Changing a nanobody's contacts with a DUF4440 domain protein

The target is a DUF4440 domain-containing protein from Pseudomonadota, and the binder is a nanobody. Every structure and binding outcome below is computed from predicted models, and none has been measured. Residues are numbered sequentially along each chain shown.

Target sequence: MHTKALLDELVALETKLHQPSTRGDRQRLAALLHDDFREIGRSGLTYDRDQVLDALPREASPDAIHGDAFQLSLLADGLALLTYRSVRTDAQGITGSHTLRSSLWQRDTLGWRMRFHQGTPCAPFA

Starting nanobody: EVQLVESGGGLVQAGGSLRLFCAASGFTFSRAHMAWLRQAPGKRREWVALIASDGSTRYADSVKDRFTISRDNAKNTVSLQMNSLKPEDTAIYFCARLLPFDQLLWGQGTQVTVSS

Predicted starting complex, target first:
Amino acid sequence: MHTKALLDELVALETKLHQPSTRGDRQRLAALLHDDFREIGRSGLTYDRDQVLDALPREASPDAIHGDAFQLSLLADGLALLTYRSVRTDAQGITGSHTLRSSLWQRDTLGWRMRFHQGTPCAPFA
Amino acid sequence: EVQLVESGGGLVQAGGSLRLFCAASGFTFSRAHMAWLRQAPGKRREWVALIASDGSTRYADSVKDRFTISRDNAKNTVSLQMNSLKPEDTAIYFCARLLPFDQLLWGQGTQVTVSS
């Protein structure tokens, strides 16, 4: 598999997972998450797959999440690490919540599913 | 349908105390991470305190040792005991559910006004 093609595919999946329409749809969300999915949030609090799926209620956040600087490392056949940085933009257009993010994606017969996600707070980007 | 309803706000003199309550429904409360946020006039909404599903707590430096967050999983409530209140604590206080991928859901808020 060509690394650039895989990068584009995983960036698309990562971006889709950040969409409110995906997060509010339990079936769509479940299709993107590995059975053993785990997350460590910016707060240091942890979430498992069931906790993520229990979050199907309508999201009220007006803030947009924007990611860039995506980098791919193919660690093994069907196992990829995606790293990137993100910011949150509020309804007034003010940016904040600068975050360094990592996602572990694992492929099975049904496609790529996120196995792990972590956000780490950071200073604004240079 | 998820609901977070805050109560217990009001007017209090500096040095006084208030206790805020949050009634939660529409999700598995015992597995949820909860928080209190506040927004002062003309300021951004800021973090005050959080309580994890396991009961562990964290506080913003500005309220540490003055405020206490607690939860009652049997009643699906989160409380914030606020002691030694200062005028800079004046704000709308929001109960919040901490969601995966750094998302938040919060209620309508309750006003706390601390007079000098």

In the starting model, the nanobody's third loop (CDR3) does much of the touching. Its F101 sits among target residues L17, R23, F37, M114 and H117, while D102 pairs with target R101. Beside it, P100 rests on target Y47 and V52, and L99 on target A55. From the first two loops, H33 and L50 reach target L45. Each mutant below is compared with the incumbent, the best design so far, and replaces it only if it is predicted to be better.

1. I would appreciate knowing whether F27->N together with F101->H tends to improve or spoil binding to the target. In the incumbent, F27 in CDR1 has only a marginal contact with target D54. F101 in CDR3 packs against target L17, R23, F37, M114 and H117, and its backbone hydrogen bonds to target E39.

Prediction: The pair tends to spoil it, and the incumbent stays. N27 has no steady contact. H101 keeps M114, H117 and the backbone bond, and adds H18 and a side-chain hydrogen bond to E39, but it loses L17, R23 and F37. A likely reason is that histidine is smaller and more polar than phenylalanine, so it fills a greasy pocket less well, though the two mutations are not separated here.

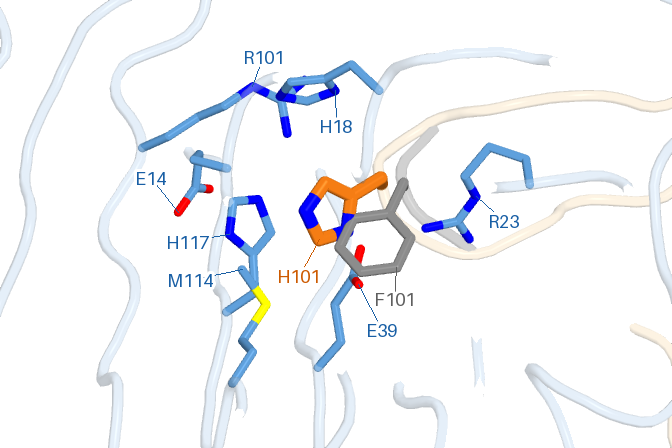
Close-up of F101->H, with the old side chain gray, the new one orange, and target residues including H18, E39, M114 and H117 blue. Each close-up shows one of several predicted models, with close polar atoms joined by dashes; only those that persist from model to model count as bonds in the text.

2. Is this binder improved by Q103->S and L104->Y? Both positions are in CDR3. Q103 packs on target R23, and L104 has no steady contact with the target.

Prediction: It appears so, and this mutant becomes the incumbent. S103 now packs on target E59 and hydrogen bonds to it, while the backbone of Y104 bonds with the backbone of target A60. In exchange, F101 gives up its contact with R23. Small, polar serine probably suits acidic E59, but the gain belongs to the pair, and neither mutation can claim it alone.

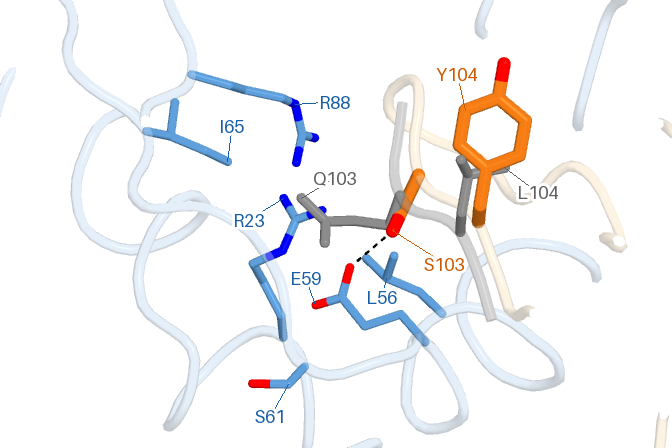
Close-up of Q103->S and L104->Y, with target residues including R23, E59 and S61.

3. How would H33->N and R58->K change the interaction with the target? H33, in CDR1, packs on target L45 and Y47. R58, in CDR2, hydrogen bonds to the backbone of target S43.

Prediction: They would strengthen it, and the double mutant is the new incumbent. N33 still packs on L45 and now hydrogen bonds to Y47. K58 keeps its predecessor's bond to the S43 backbone, as might be expected when one positive side chain replaces another. F101 loses its packing on E39. The new bond to Y47 may help, but again the two mutations arrive together.

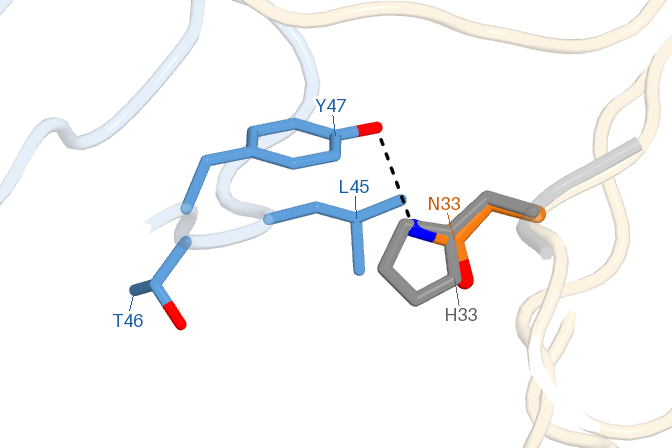
Close-up of H33->N, with target residues L45, T46 and Y47.

4. Does A52->G tend to improve or spoil binding to the target? A52 is a CDR2 residue whose small side chain packs on target L45.

Prediction: It tends to spoil it, by a large margin, so the incumbent stays. G52 has only a trace of contact with L45. Elsewhere, N33 loses its hydrogen bond to Y47, and framework residue R44 loses its bond to the backbone of target R88. Glycine has no side chain to offer L45, which probably accounts for part of the drop. That one small contact seems too little to explain all of it.

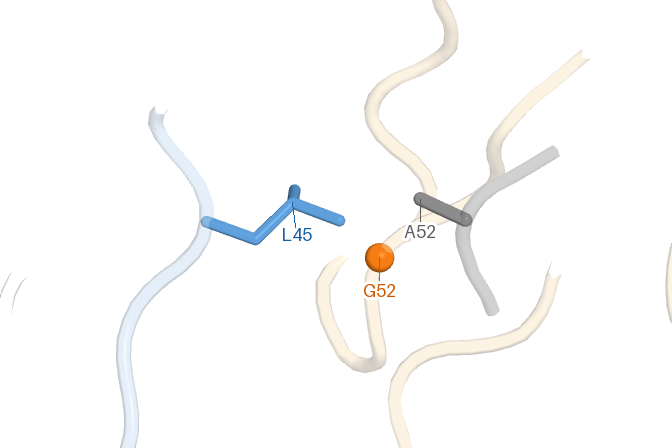
Close-up of A52->G, with target residue L45.

5. Is the incumbent improved by L98->M and F101->V? L98, in CDR3, touches the target through a backbone hydrogen bond to Y47. F101 packs on target L17, F37, V52, M114 and H117, with backbone bonds to E39 and R88.

Prediction: It appears not; binding worsens greatly, and the incumbent is unchanged. M98 does pack on L45 and Y47. V101 keeps both backbone bonds but packs only on H18, and nearby S103 and Y104 lose their contacts with E59 and A60. Valine is smaller than phenylalanine and not aromatic, so it probably leaves the pocket underfilled. The paired mutation at 98 prevents a clean verdict.

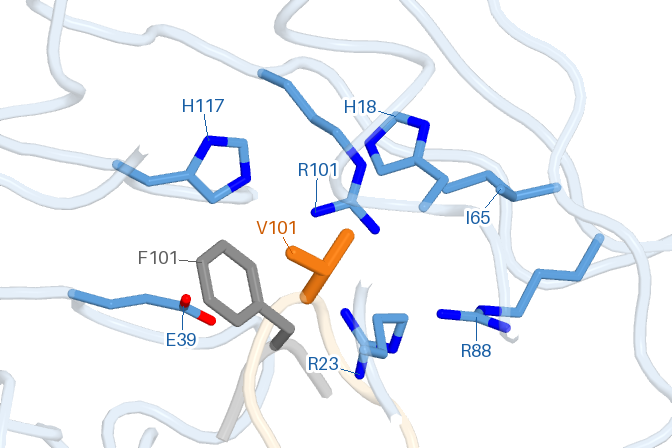
Close-up of F101->V, with target residues including H18, E39, R88 and H117.

6. How would N33->L and L105->M change the interaction with the target? N33 packs on L45 and hydrogen bonds to Y47. L105, late in CDR3, only grazes target R58 and A60.

Prediction: They would weaken it severely, and the incumbent stays. L33 has slight contact with S43 and L45 and no bond to Y47, while M105 grazes the same two residues as before. Leucine's side chain cannot hydrogen bond, which may be part of the cost, although the mutations are tested only as a pair.

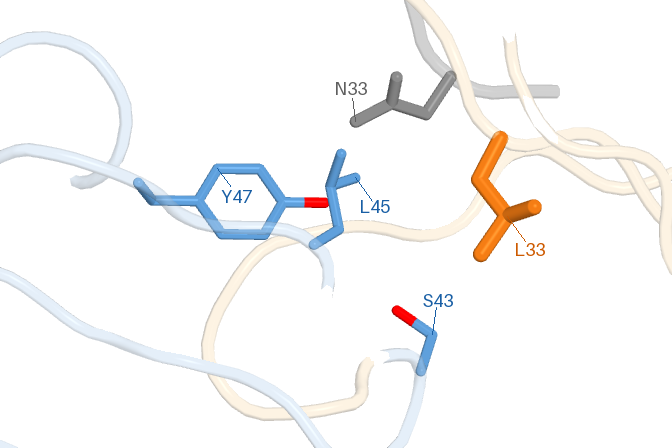
Close-up of N33->L, with target residues S43, L45 and Y47.

7. Does L98->R tend to improve or spoil binding to the target? In the incumbent, L98 contributes its backbone hydrogen bond to target Y47.

Prediction: It seems to do neither, so the incumbent is kept. R98 retains the backbone bond and packs on L45, and L50 also packs there. However, the new positive charge lies close to target R42, also positive. That repulsion may cancel the added packing.

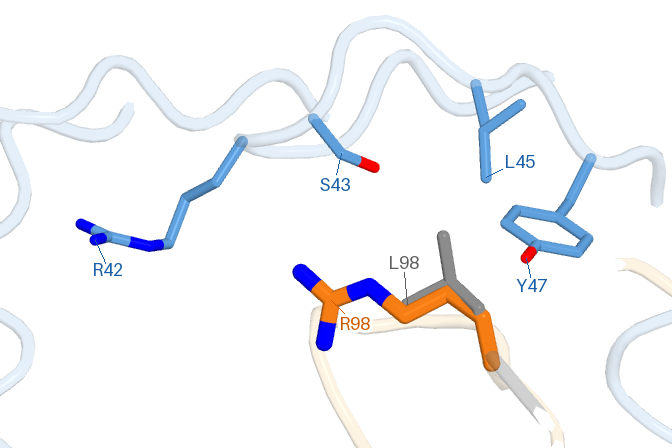
Close-up of L98->R, with target residues R42, S43, L45 and Y47.

8. Is the incumbent improved by L99->Q and Y104->R? L99 packs on target A55 and E59, and the backbone of Y104 bonds with that of A60.

Prediction: It appears not; binding is much worse, and the incumbent stays. Q99 swaps its packing for a hydrogen bond to the backbone of A55. R104 bonds to target S97 but loses A60 and sits near two like charges, R42 and R88. Framework residue R44 also loses its salt bridge with D63 and its bonds to the backbones of R88 and I94. Crowding positive charges together is a plausible cause, but the share owed to each mutation is unknown.

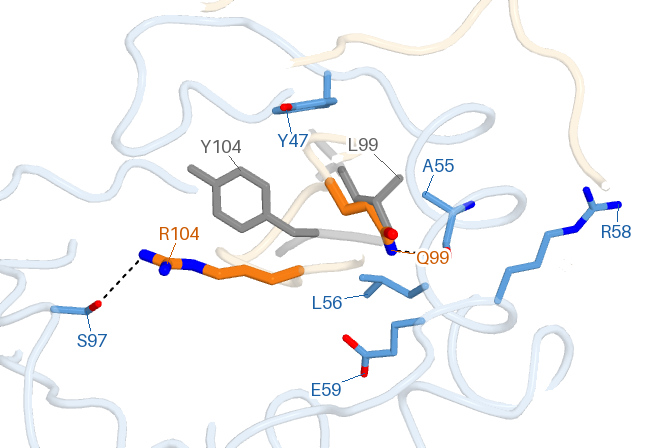
Close-up of L99->Q and Y104->R, with target residues including A55, E59 and S97.

9. How would L98->I and Y104->F change the interaction with the target? Each starting residue holds the target by its backbone, L98 at Y47 and Y104 at A60.

Prediction: They likely wouldn't change it, and the incumbent remains. Both backbone bonds persist, and I98 adds packing on L45. Phenylalanine differs from tyrosine only in lacking the hydroxyl group, which has no listed role in the contact with A60, so a small effect is unsurprising.

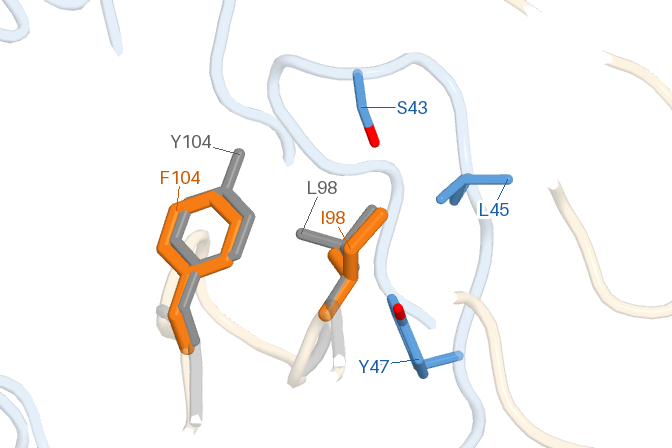
Close-up of L98->I and Y104->F, with target residues S43, L45 and Y47.

10. Does combining N33->H with Y104->L tend to improve or spoil binding to the target? N33 packs on L45 and bonds to Y47; Y104 supplies the backbone bond with A60.

Prediction: It tends to spoil it, and the incumbent stays. H33 packs on both L45 and Y47 and bonds to the backbone of T46, but L104 has no steady contact. R44 again loses its links to D63, R88 and I94. Since H33 is well engaged, the losses around 104 and R44 are the likelier trouble, though the pairing leaves this open.

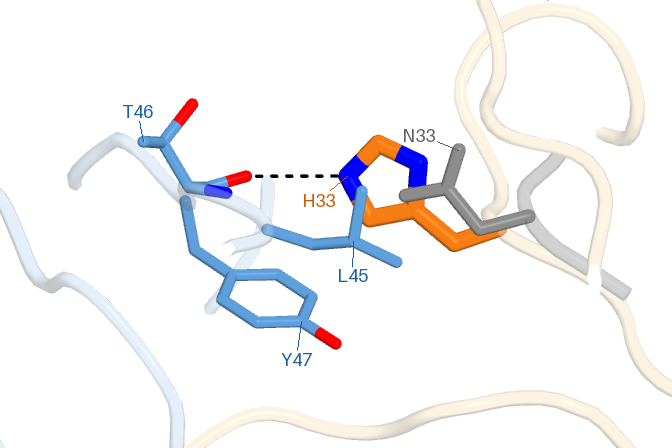
Close-up of N33->H, with target residues L45, T46 and Y47.

11. Is the incumbent improved by L105->T? L105 merely grazes target R58 and A60.

Prediction: It appears not; binding worsens, and the incumbent is kept. Oddly, T105 looks busier: it hydrogen bonds to the backbones of R58 and A60 and packs on A60. The one listed loss is the backbone bond from L98 to Y47. These contacts do not clearly explain the result.

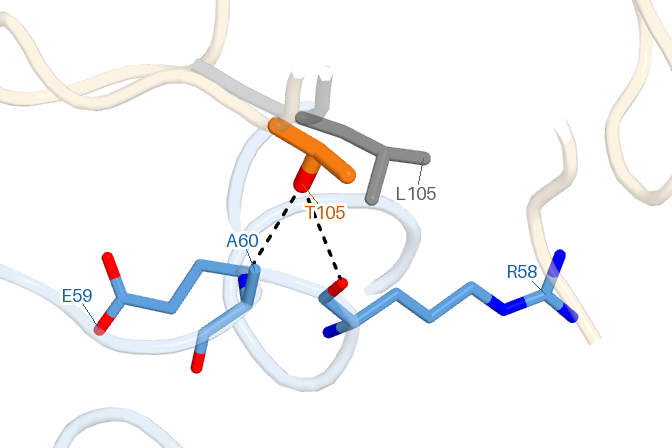
Close-up of L105->T, with target residues R58, E59 and A60.

12. How would N33->H and L98->I change the interaction with the target? N33 packs on L45 and bonds to Y47, and L98 bonds to Y47 through its backbone.

Prediction: They likely wouldn't change it, so the incumbent remains. H33 gives up the hydrogen bond but packs on both L45 and Y47. I98 keeps the backbone bond and packs on L45. Aromatic packing may stand in for the lost bond, which would suggest that asparagine is not essential at 33.

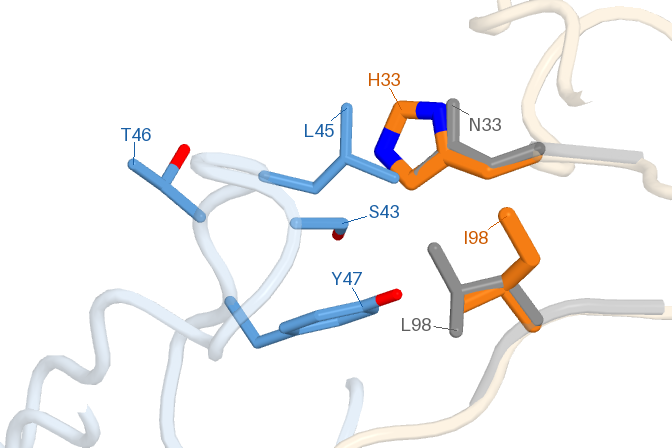
Close-up of N33->H and L98->I, with target residues S43, L45, T46 and Y47.

13. Does L98->E tend to improve or spoil binding to the target? L98 still offers only its backbone bond to Y47.

Prediction: It tends to improve it, and this single mutant becomes the incumbent. E98 keeps the backbone bond, adds side-chain hydrogen bonds to S43 and Y47, and packs on Y47. R44 also gains a bond to S97, and L50 packs on L45. The likely advantage is a polar side chain that can hydrogen bond, as leucine's cannot, without arginine's like charge beside R42.

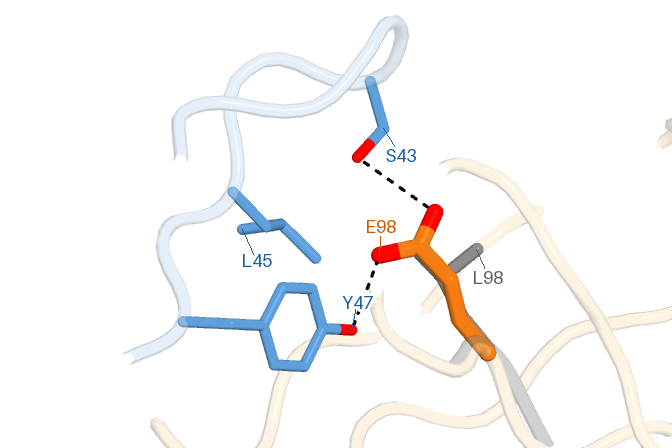
Close-up of L98->E, with target residues S43, L45 and Y47.

14. Is the incumbent improved by P100->Y? P100, in CDR3, packs on target Y47 and V52.

Prediction: It appears not; binding worsens greatly, and the incumbent stays. Y100 keeps V52 but leaves Y47, turning to R23 and L29. R97 gains a salt bridge with D54, yet G26 loses its backbone bond to target R58, R44 its bond to S97, and L50 its packing on L45. Tyrosine is much bulkier than proline and may disturb the surrounding fit.

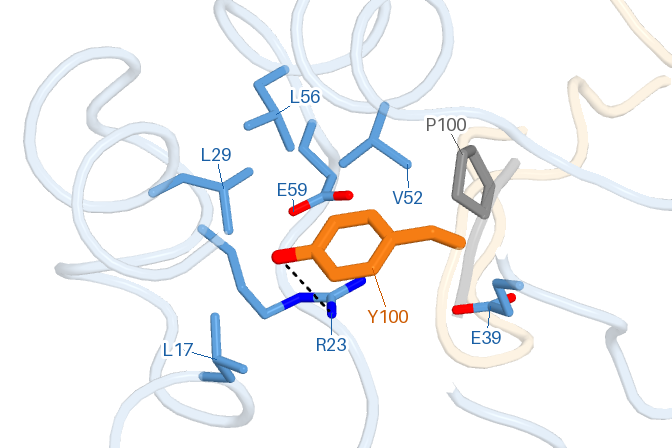
Close-up of P100->Y, with target residues including R23, L29 and V52.

15. How would F27->L and P100->H change the interaction with the target? F27 grazes target R58, and P100 packs on Y47 and V52.

Prediction: They would weaken it severely, and the incumbent is retained. L27 has no steady contact. H100 packs on R23, E39 and V52 and bonds to E39, but it loses Y47. V2 and G26 let go of target R58, and A52 of L45. Histidine is also larger than proline, so a poorer fit is plausible, although the change at 27 is mixed in.

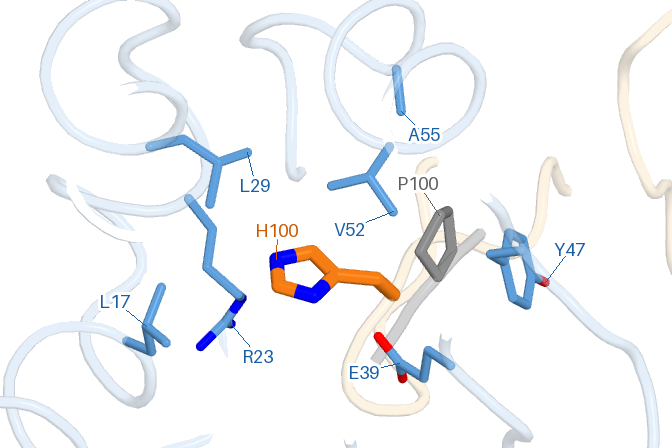
Close-up of P100->H, with target residues including R23, E39, Y47 and V52.

The last incumbent is therefore the best design overall. It carries H33->N, R58->K, L98->E, Q103->S and L104->Y, and is predicted to be far better than the start.

Final nanobody: EVQLVESGGGLVQAGGSLRLFCAASGFTFSRANMAWLRQAPGKRREWVALIASDGSTKYADSVKDRFTISRDNAKNTVSLQMNSLKPEDTAIYFCARELPFDSYLWGQGTQVTVSS

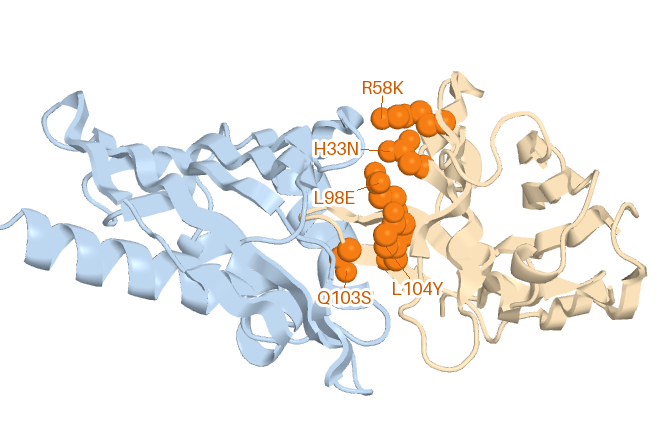
The whole final complex, with the target pale blue, the binder pale orange, and side chains that differ from the start shown as orange spheres.

What does this target want from a binder? The predictions favor a large aromatic side chain at 101, filling the pocket around target L17, F37, V52, M114 and H117; both smaller replacements fare worse, though each came with a partner. They favor keeping proline at 100, against Y47 and V52, and alanine at 52, against L45, where even glycine is too little. At 98, glutamate is the clearest gain, since it was tested alone; isoleucine and arginine are merely tolerated. At 33, asparagine or histidine can serve beside L45 and Y47, while leucine looks poor. Serine at 103 and an aromatic residue at 104 look suitable near E59 and A60, but their separate contributions are unproven. Leucine is the safer choice at 105, and probably at 99. R44 and D102 make many polar contacts in the final model, yet neither was varied, so their importance is only inferred. What to avoid is extra positive charge near target R42 and R88, bulk at 100, and trimming at 52 or 101.